# Mutating a nanobody against a peptidyl-prolyl isomerase

The starting design is a 124-residue nanobody set against a peptidyl-prolyl cis-trans isomerase from Phaeodactylibacter, possibly a single domain of that protein. All structures here are modeled, so every effect on binding is a prediction, not a measurement.

Target: MKLKYVFAMLLGIALIACNKETDDRPDEEKILDFLAENNLTADRHESGLYYQIQTPGSSERPELTDSVTVRYKGTLLDGHVFDQTPGSSTITFPLRNLIPAWQIGIPLVGKGGEVTLYCPSNLGYGNRAVGTIPAGSVLIFEIDLVDFN

Starting nanobody: QVQLVESGGGLVQTGDSLRLSCAASGRTFSGYNVGWFRQAPGKERELVAAISWDGGSTYYADFAKGRFTISRDNAKNMLYLRMSSLKPEDTAVYYCAATPAVSQRFGSEFFEYWGQGTQVTVSS

Predicted structure:
Amino acid sequence: MKLKYVFAMLLGIALIACNKETDDRPDEEKILDFLAENNLTADRHESGLYYQIQTPGSSERPELTDSVTVRYKGTLLDGHVFDQTPGSSTITFPLRNLIPAWQIGIPLVGKGGEVTLYCPSNLGYGNRAVGTIPAGSVLIFEIDLVDFN
Amino acid sequence: QVQLVESGGGLVQTGDSLRLSCAASGRTFSGYNVGWFRQAPGKERELVAAISWDGGSTYYADFAKGRFTISRDNAKNMLYLRMSSLKPEDTAVYYCAATPAVSQRFGSEFFEYWGQGTQVTVSS
Repeated sequence: MKLKYVFAMLLGIALIACNKETDDRPDEEKILDFLAENNLTADRHESGLYYQIQTPGSSERPELTDSVTVRYKGTLLDGHVFDQTPGSSTITFPLRNLIPAWQIGIPLVGKGGEVTLYCPSNLGYGNRAVGTIPAGSVLIFEIDLVDFN
Repeated sequence: QVQLVESGGGLVQTGDSLRLSCAASGRTFSGYNVGWFRQAPGKERELVAAISWDGGSTYYADFAKGRFTISRDNAKNMLYLRMSSLKPEDTAVYYCAATPAVSQRFGSEFFEYWGQGTQVTVSS
């Protein structure tokens, strides 16, 4: 016994639109709100990069002409992991080839250093979508600087 | 982790064309710059061509310019190398390789993830 109402027949009324609000806050405001909401602190670099040093490492700092060997994890503000080194694996890059946030942020520590970067989009990928990263995304990188030369 | 598998190699004659394919699994190519390398017996592995994560930039080694075309299809998770006017000097194992998009420049010889390779042999 099936009663499909007159309702199905009568109303082509309003479908509930699933409407996702865009987040129009400036990237710096998004970072500061994230830090406050999570009881985190960070320092601000003059470029607009925010960072927190967990371990300063050795006194020497990488220069732009060096290659850096890192372990890292990249997340969006909502906690989505978009990239990371697996397990204890490391990866080596010429520092000059990396996004601005890394060129600025990695030299804040030395060998054995650990730093978290909170990156406004202009220091990351800007208004371009990358893999699972939406355009205009703020990025969080947790980076262990294992070595450089 | 991204896993890469090459296909499309084989034995061809001088002047022939061949298309190599590389399939990615485990992760999508869309977050990676990708490229083709080759290694002939007794020689160092060398970059053939590379293409950025969004397909907007390409790089070709001098020997590949005008003969080889790199392309990617992010929806199918595929990388391709179309090779034309093949010469015996092109005989090598061809490798697909990938590096994360945090590396904004490519054409440098640094790539982290590698396939196992496919043999291309060009007979005279």

Numbering runs sequentially along each chain, not by an antibody scheme. The nanobody's CDR3 loop makes most of the contacts, placing Val102 among the target's aromatic Phe93, Trp102 and Phe141. CDR1 reaches target Asp83 and Gly131, while CDR2 lies against the target's Arg128 to Val130 loop.

## V102F and Q104I

In CDR3, Val102 fills that aromatic pocket, while Gln104 rests on target Ile99 and shares a backbone hydrogen bond with target Asn97. What do the more hydrophobic V102F and Q104I do?

Predicted affinity decreases. The mutant has no reliable modeled position on the target, so contacts cannot explain the loss.

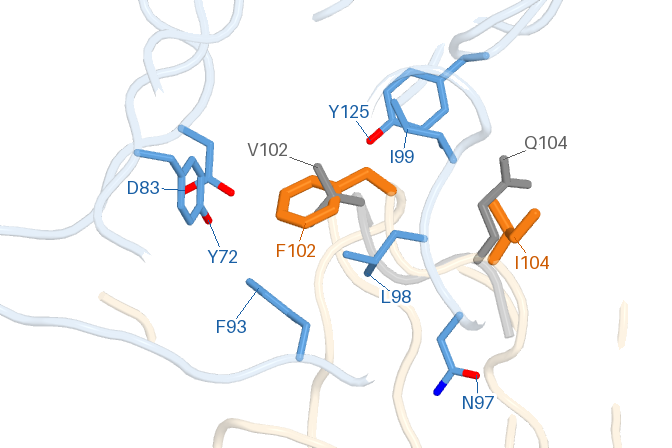
V102F and Q104I with target Phe93, Asn97 and Ile99, showing old side chains in gray, new ones in orange and target residues in blue. Dashes in these pictures mark polar contacts in a single prediction; the text counts only contacts that most of the models share.

## R27N and A101M

Arg27 in CDR1 forms a salt bridge with target Asp83, and Ala101 in CDR3 touches target Tyr125. How do R27N and A101M fare?

This is a far poorer predicted binder, with no dependable pose. Methionine may crowd a space suited to alanine, though the lost charge could also matter.

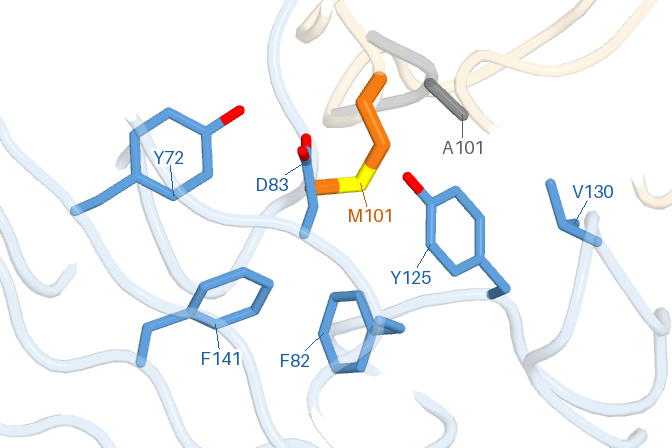
A101M with target Phe82, Tyr125 and Val130.

## V102F and S108A

Ser108 in CDR3 has no lasting target contact. What happens when S108A accompanies V102F at the aromatic pocket?

The predicted loss is large, and the binding arrangement is uncertain. Both mutants carrying Phe102 have lost ground, but neither tests it alone.

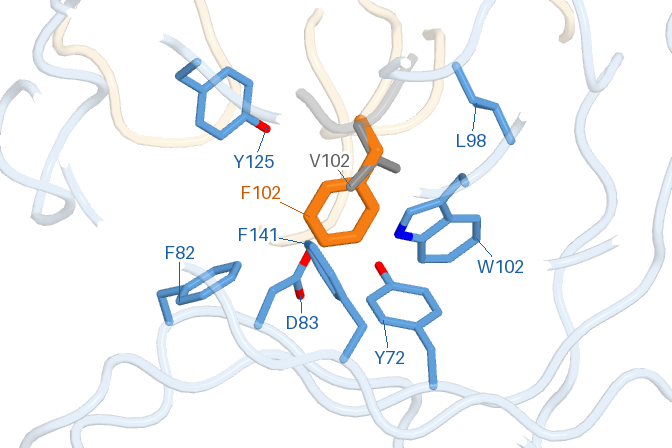
V102F with target Tyr72, Trp102 and Phe141.

## A101Q and R105K

Ala101 meets target Tyr125, and Arg105 in CDR3 meets target Asn97. A101Q lengthens one side chain while R105K keeps the other's charge, so what follows?

Predicted affinity decreases sharply, and no convincing complex emerges. Enlarging position 101 is again a suspect, although lysine may contribute.

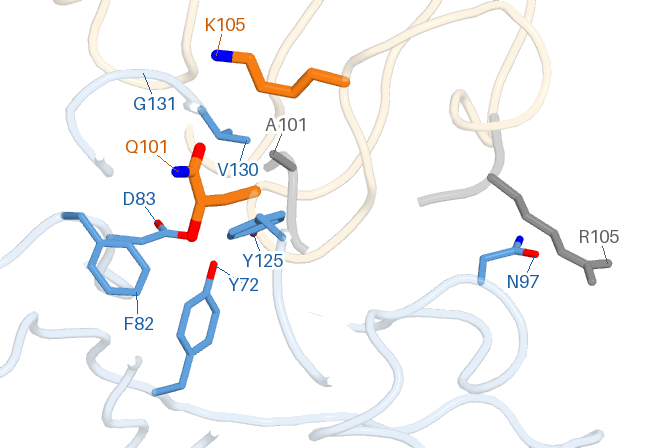
A101Q and R105K with target Asn97 and Tyr125.

## F106I and S108A

Neither Phe106 nor Ser108 in CDR3 touches the target consistently. What comes of F106I with S108A?

The mutant is a better predicted binder and becomes the best design so far. Ile106 makes no regular contact, and Ala108 only grazes target Asn97. That explains little, so the benefit may lie in the loop's shape.

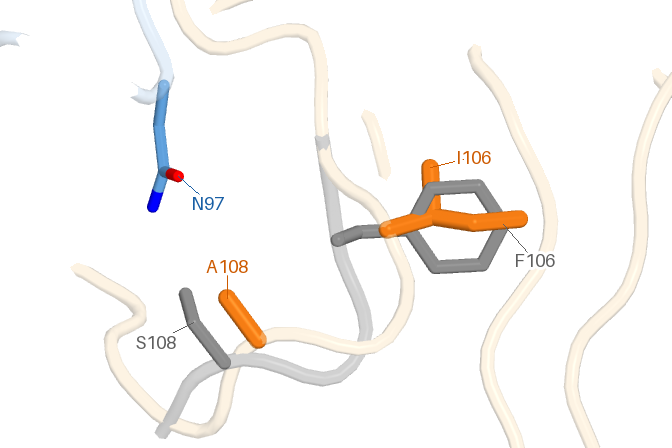
F106I and S108A with target Asn97.

## R105D and F110G

Arg105 lies against target Asn97, and Phe110 in CDR3 against target Pro94. R105D reverses a charge and F110G removes a ring. How does the interface respond?

The pair is predicted to be harmful. Asp105 still meets target Asn97, but Gly110 leaves target Pro94 and merely brushes target Asn97. Val102 also loses its backbone hydrogen bond to target Tyr125. A flexible glycine or the reversed charge may unsettle the loop.

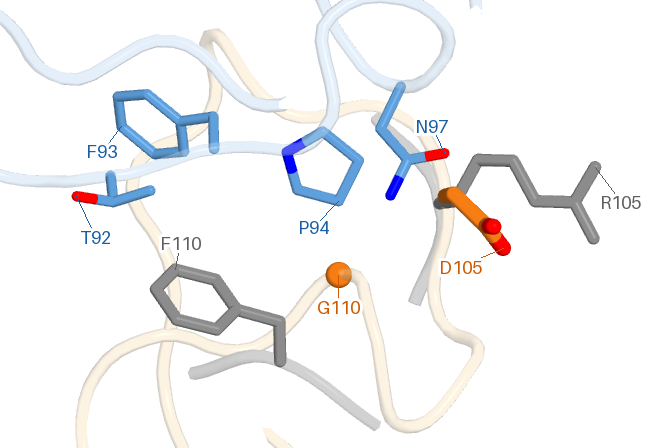
R105D and F110G with target Pro94 and Asn97.

## V102T and A108I

Val102 occupies the aromatic pocket, and Ala108 skims target Asn97. What is the effect of V102T with A108I?

A large predicted loss follows, without a trustworthy pose. Threonine resembles valine in shape, but burying its hydroxyl among nonpolar rings may be costly. The bulkier Ile108 could also interfere.

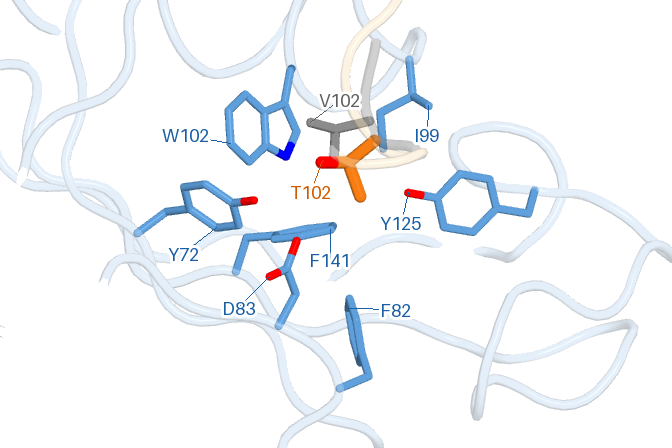
V102T laid onto the earlier design's pose, with target Trp102, Tyr125 and Phe141.

## S30G and E112P

Ser30 in CDR1 shares a backbone hydrogen bond with target Gly131, and Glu112 in CDR3 rests on target Ile91. Where do S30G and E112P take the design?

Predicted affinity increases, and both mutations are kept. Gly30 retains the bond, which needs no side chain. Pro112 sits on target Ile91, joined by the nanobody's Tyr113, while its Pro100 leaves that residue and Arg27 loses its salt bridge. Proline plausibly suits this nonpolar surface better than glutamate, though glycine's share is unknown.

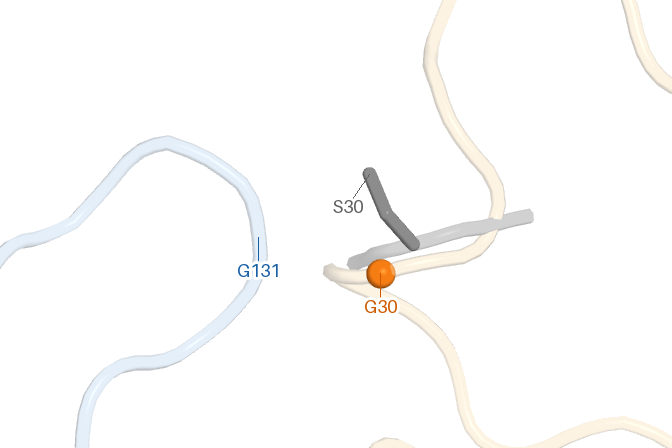
S30G with target Gly131.

## T28S and P100A

Thr28 in CDR1 has no persistent contact, whereas the nanobody's Pro100 in CDR3 leans on target Phe93. What does trimming both, with T28S and P100A, do?

The result is a poorer predicted binder. Ser28 stays uninvolved, and Ala100 gives up target Phe93 for faint contact with target Tyr72 and Asp83. Proline's ring probably supplies both packing and stiffness.

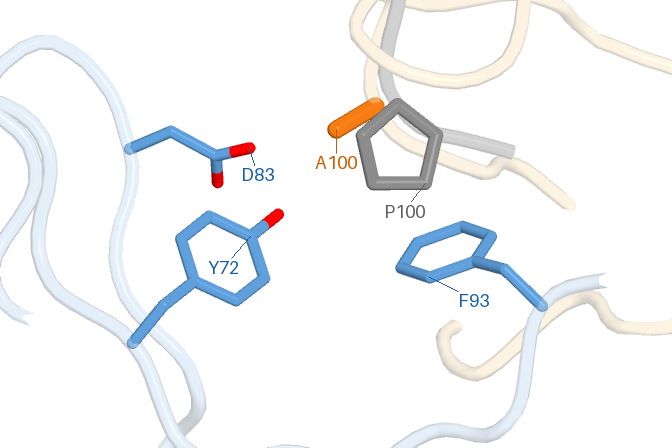
P100A with target Tyr72, Asp83 and Phe93.

## W53Y and T99I

Trp53 in CDR2 covers target Arg128, Ala129 and Val130, while Thr99 in CDR3 just reaches target Phe93. How do W53Y and T99I compare?

They bring a predicted gain and join the best design so far. Tyr53 keeps only target Val130, but the nanobody's new Ile99 settles against target Phe93. That added hydrophobic contact is a plausible cause, though it is not tested separately.

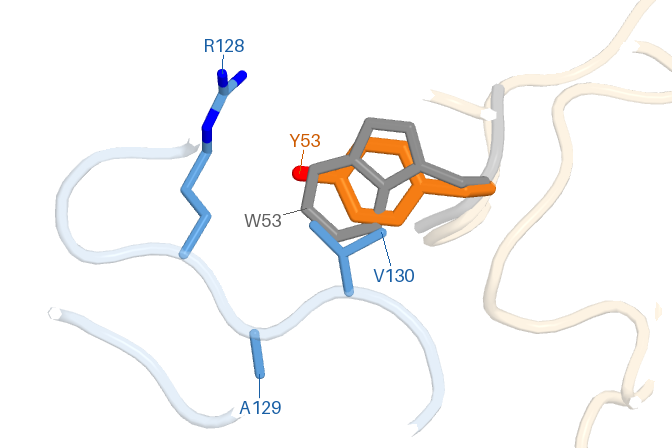
W53Y with target Arg128, Ala129 and Val130.

## A101D and V102I

Ala101 touches target Tyr125, and Val102 sits in the neighboring pocket. What happens with A101D and V102I?

The pair is predicted to be very harmful, leaving the pose unresolved. Aspartate may bury a charge beside the target's ring. Every replacement of Ala101 has come with a large predicted loss, though always alongside another mutation.

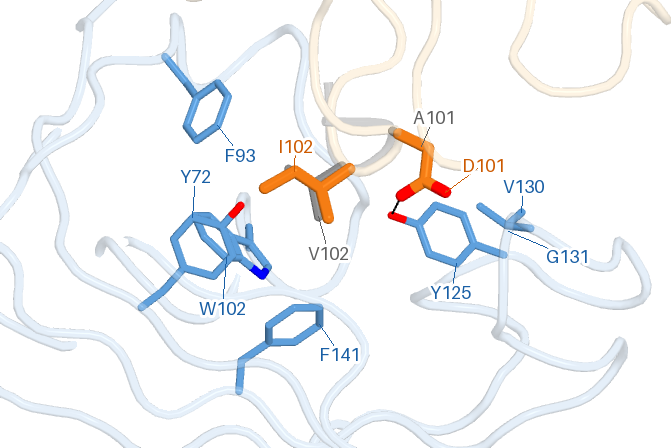
A101D and V102I with target Trp102, Tyr125 and Phe141.

## N33H and Q104I

Asn33 in CDR1 makes no steady contact, while Gln104 engages target Asn97 and Ile99. What do N33H and Q104I change?

Predicted affinity stays about level, so neither is kept. His33 remains uninvolved, Ile104 preserves both interactions, and Ala101 gains a backbone hydrogen bond to target Tyr125. Position 104 bonds through its backbone, which may explain the tolerance here.

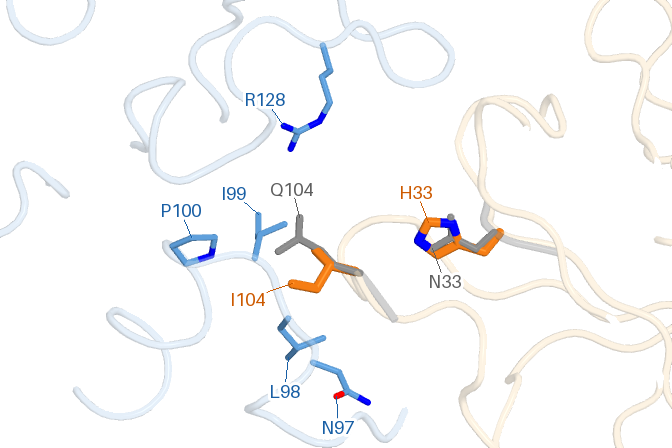
N33H and Q104I with target Asn97, Ile99 and Arg128.

## V102F and F110D

Val102 still occupies the pocket, but Phe110 now only grazes target Thr92. How does V102F fare with F110D?

The combination is predicted to be harmless, but offers no gain and is set aside. Asp110 has no stable contact. Phe102 keeps valine's contacts, including backbone hydrogen bonds with target Ile99 and Tyr125, and extends its packing to target Tyr72, Leu98, Ile99 and Tyr125. The pocket can therefore hold a ring, so the earlier losses may reflect the surrounding sequence.

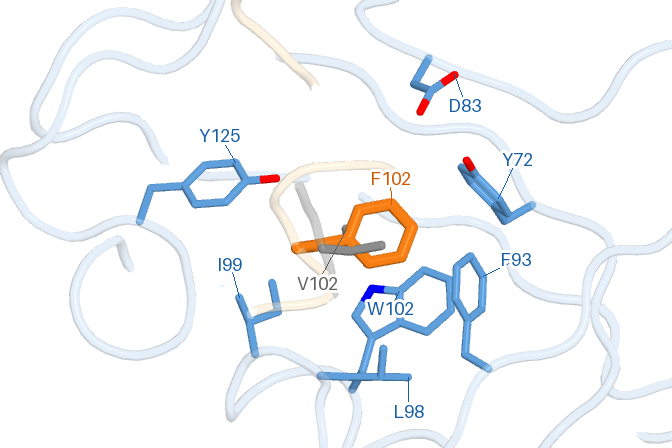
V102F with target Tyr72, Phe93, Leu98 and Trp102.

## S103L and F110P

Ser103 in CDR3 lies against target Phe93, and Phe110 brushes target Thr92. What results from S103L with F110P?

This mutant is a much poorer predicted binder and cannot be placed with confidence. Leucine may be too bulky beside the pocket, or proline may distort the loop.

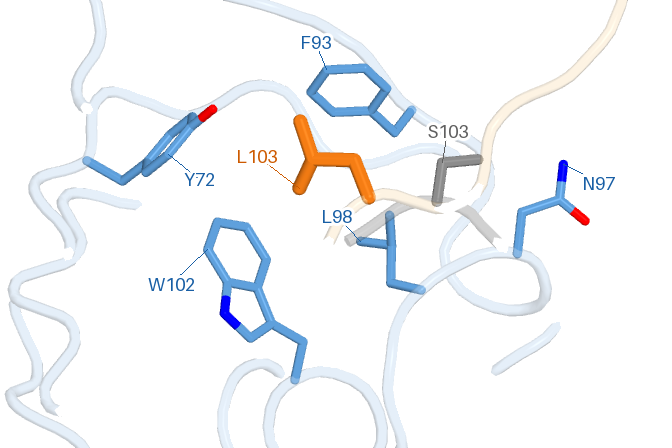
S103L with target Phe93, Asn97 and Leu98.

## V102F and G107D

Gly107 in CDR3 has no regular target contact. What does G107D do alongside V102F in the pocket?

There is no clear predicted gain or loss, and neither mutation is kept. Phe102 again packs broadly, and Asp107 skims target Pro94 and Asn97. The nanobody's Tyr32 gains a hydrogen bond to target Asp83 and its Phe110 meets target Thr92 and Pro94, while Ser103 leaves target Phe93. More contact need not mean higher predicted affinity.

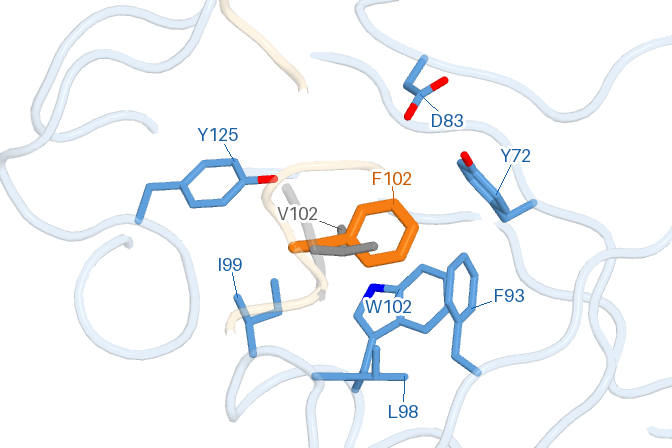
V102F with target Phe93, Trp102 and Tyr125.

## What this target wants

The best design overall carries S30G, W53Y, T99I, F106I, S108A and E112P. It is a far better predicted binder than the start, with a confidently modeled interface.

Final nanobody: QVQLVESGGGLVQTGDSLRLSCAASGRTFGGYNVGWFRQAPGKERELVAAISYDGGSTYYADFAKGRFTISRDNAKNMLYLRMSSLKPEDTAVYYCAAIPAVSQRIGAEFFPYWGQGTQVTVSS

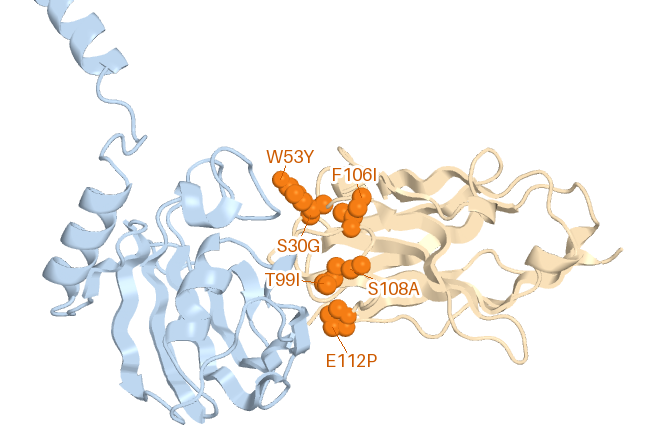
The final complex, with the target pale blue, the nanobody pale orange and side chains that differ from the start as orange spheres.

The predictions favor a CDR3 anchored by a nonpolar residue at position 102, held among target Phe93, Trp102 and Phe141. Valine suffices, while phenylalanine fits in later designs without clear benefit. The loop's backbone should hydrogen-bond with target Asn97, Ile99 and Tyr125.

Around that anchor, they favor the nanobody's hydrophobic Ile99 and Pro100 against target Phe93, small side chains at 101 and 103, and Pro112 with Tyr113 over target Ile91. At the edges, Gly30 bonds to target Gly131 and Tyr53 rests on target Val130, while the salt bridge to target Asp83 appears dispensable.

Since every mutation comes paired, the cautions are inferences. The predictions argue against bulk or charge at nanobody position 101, a polar group at 102, trimming Pro100, enlarging Ser103, and glycine or proline at 110.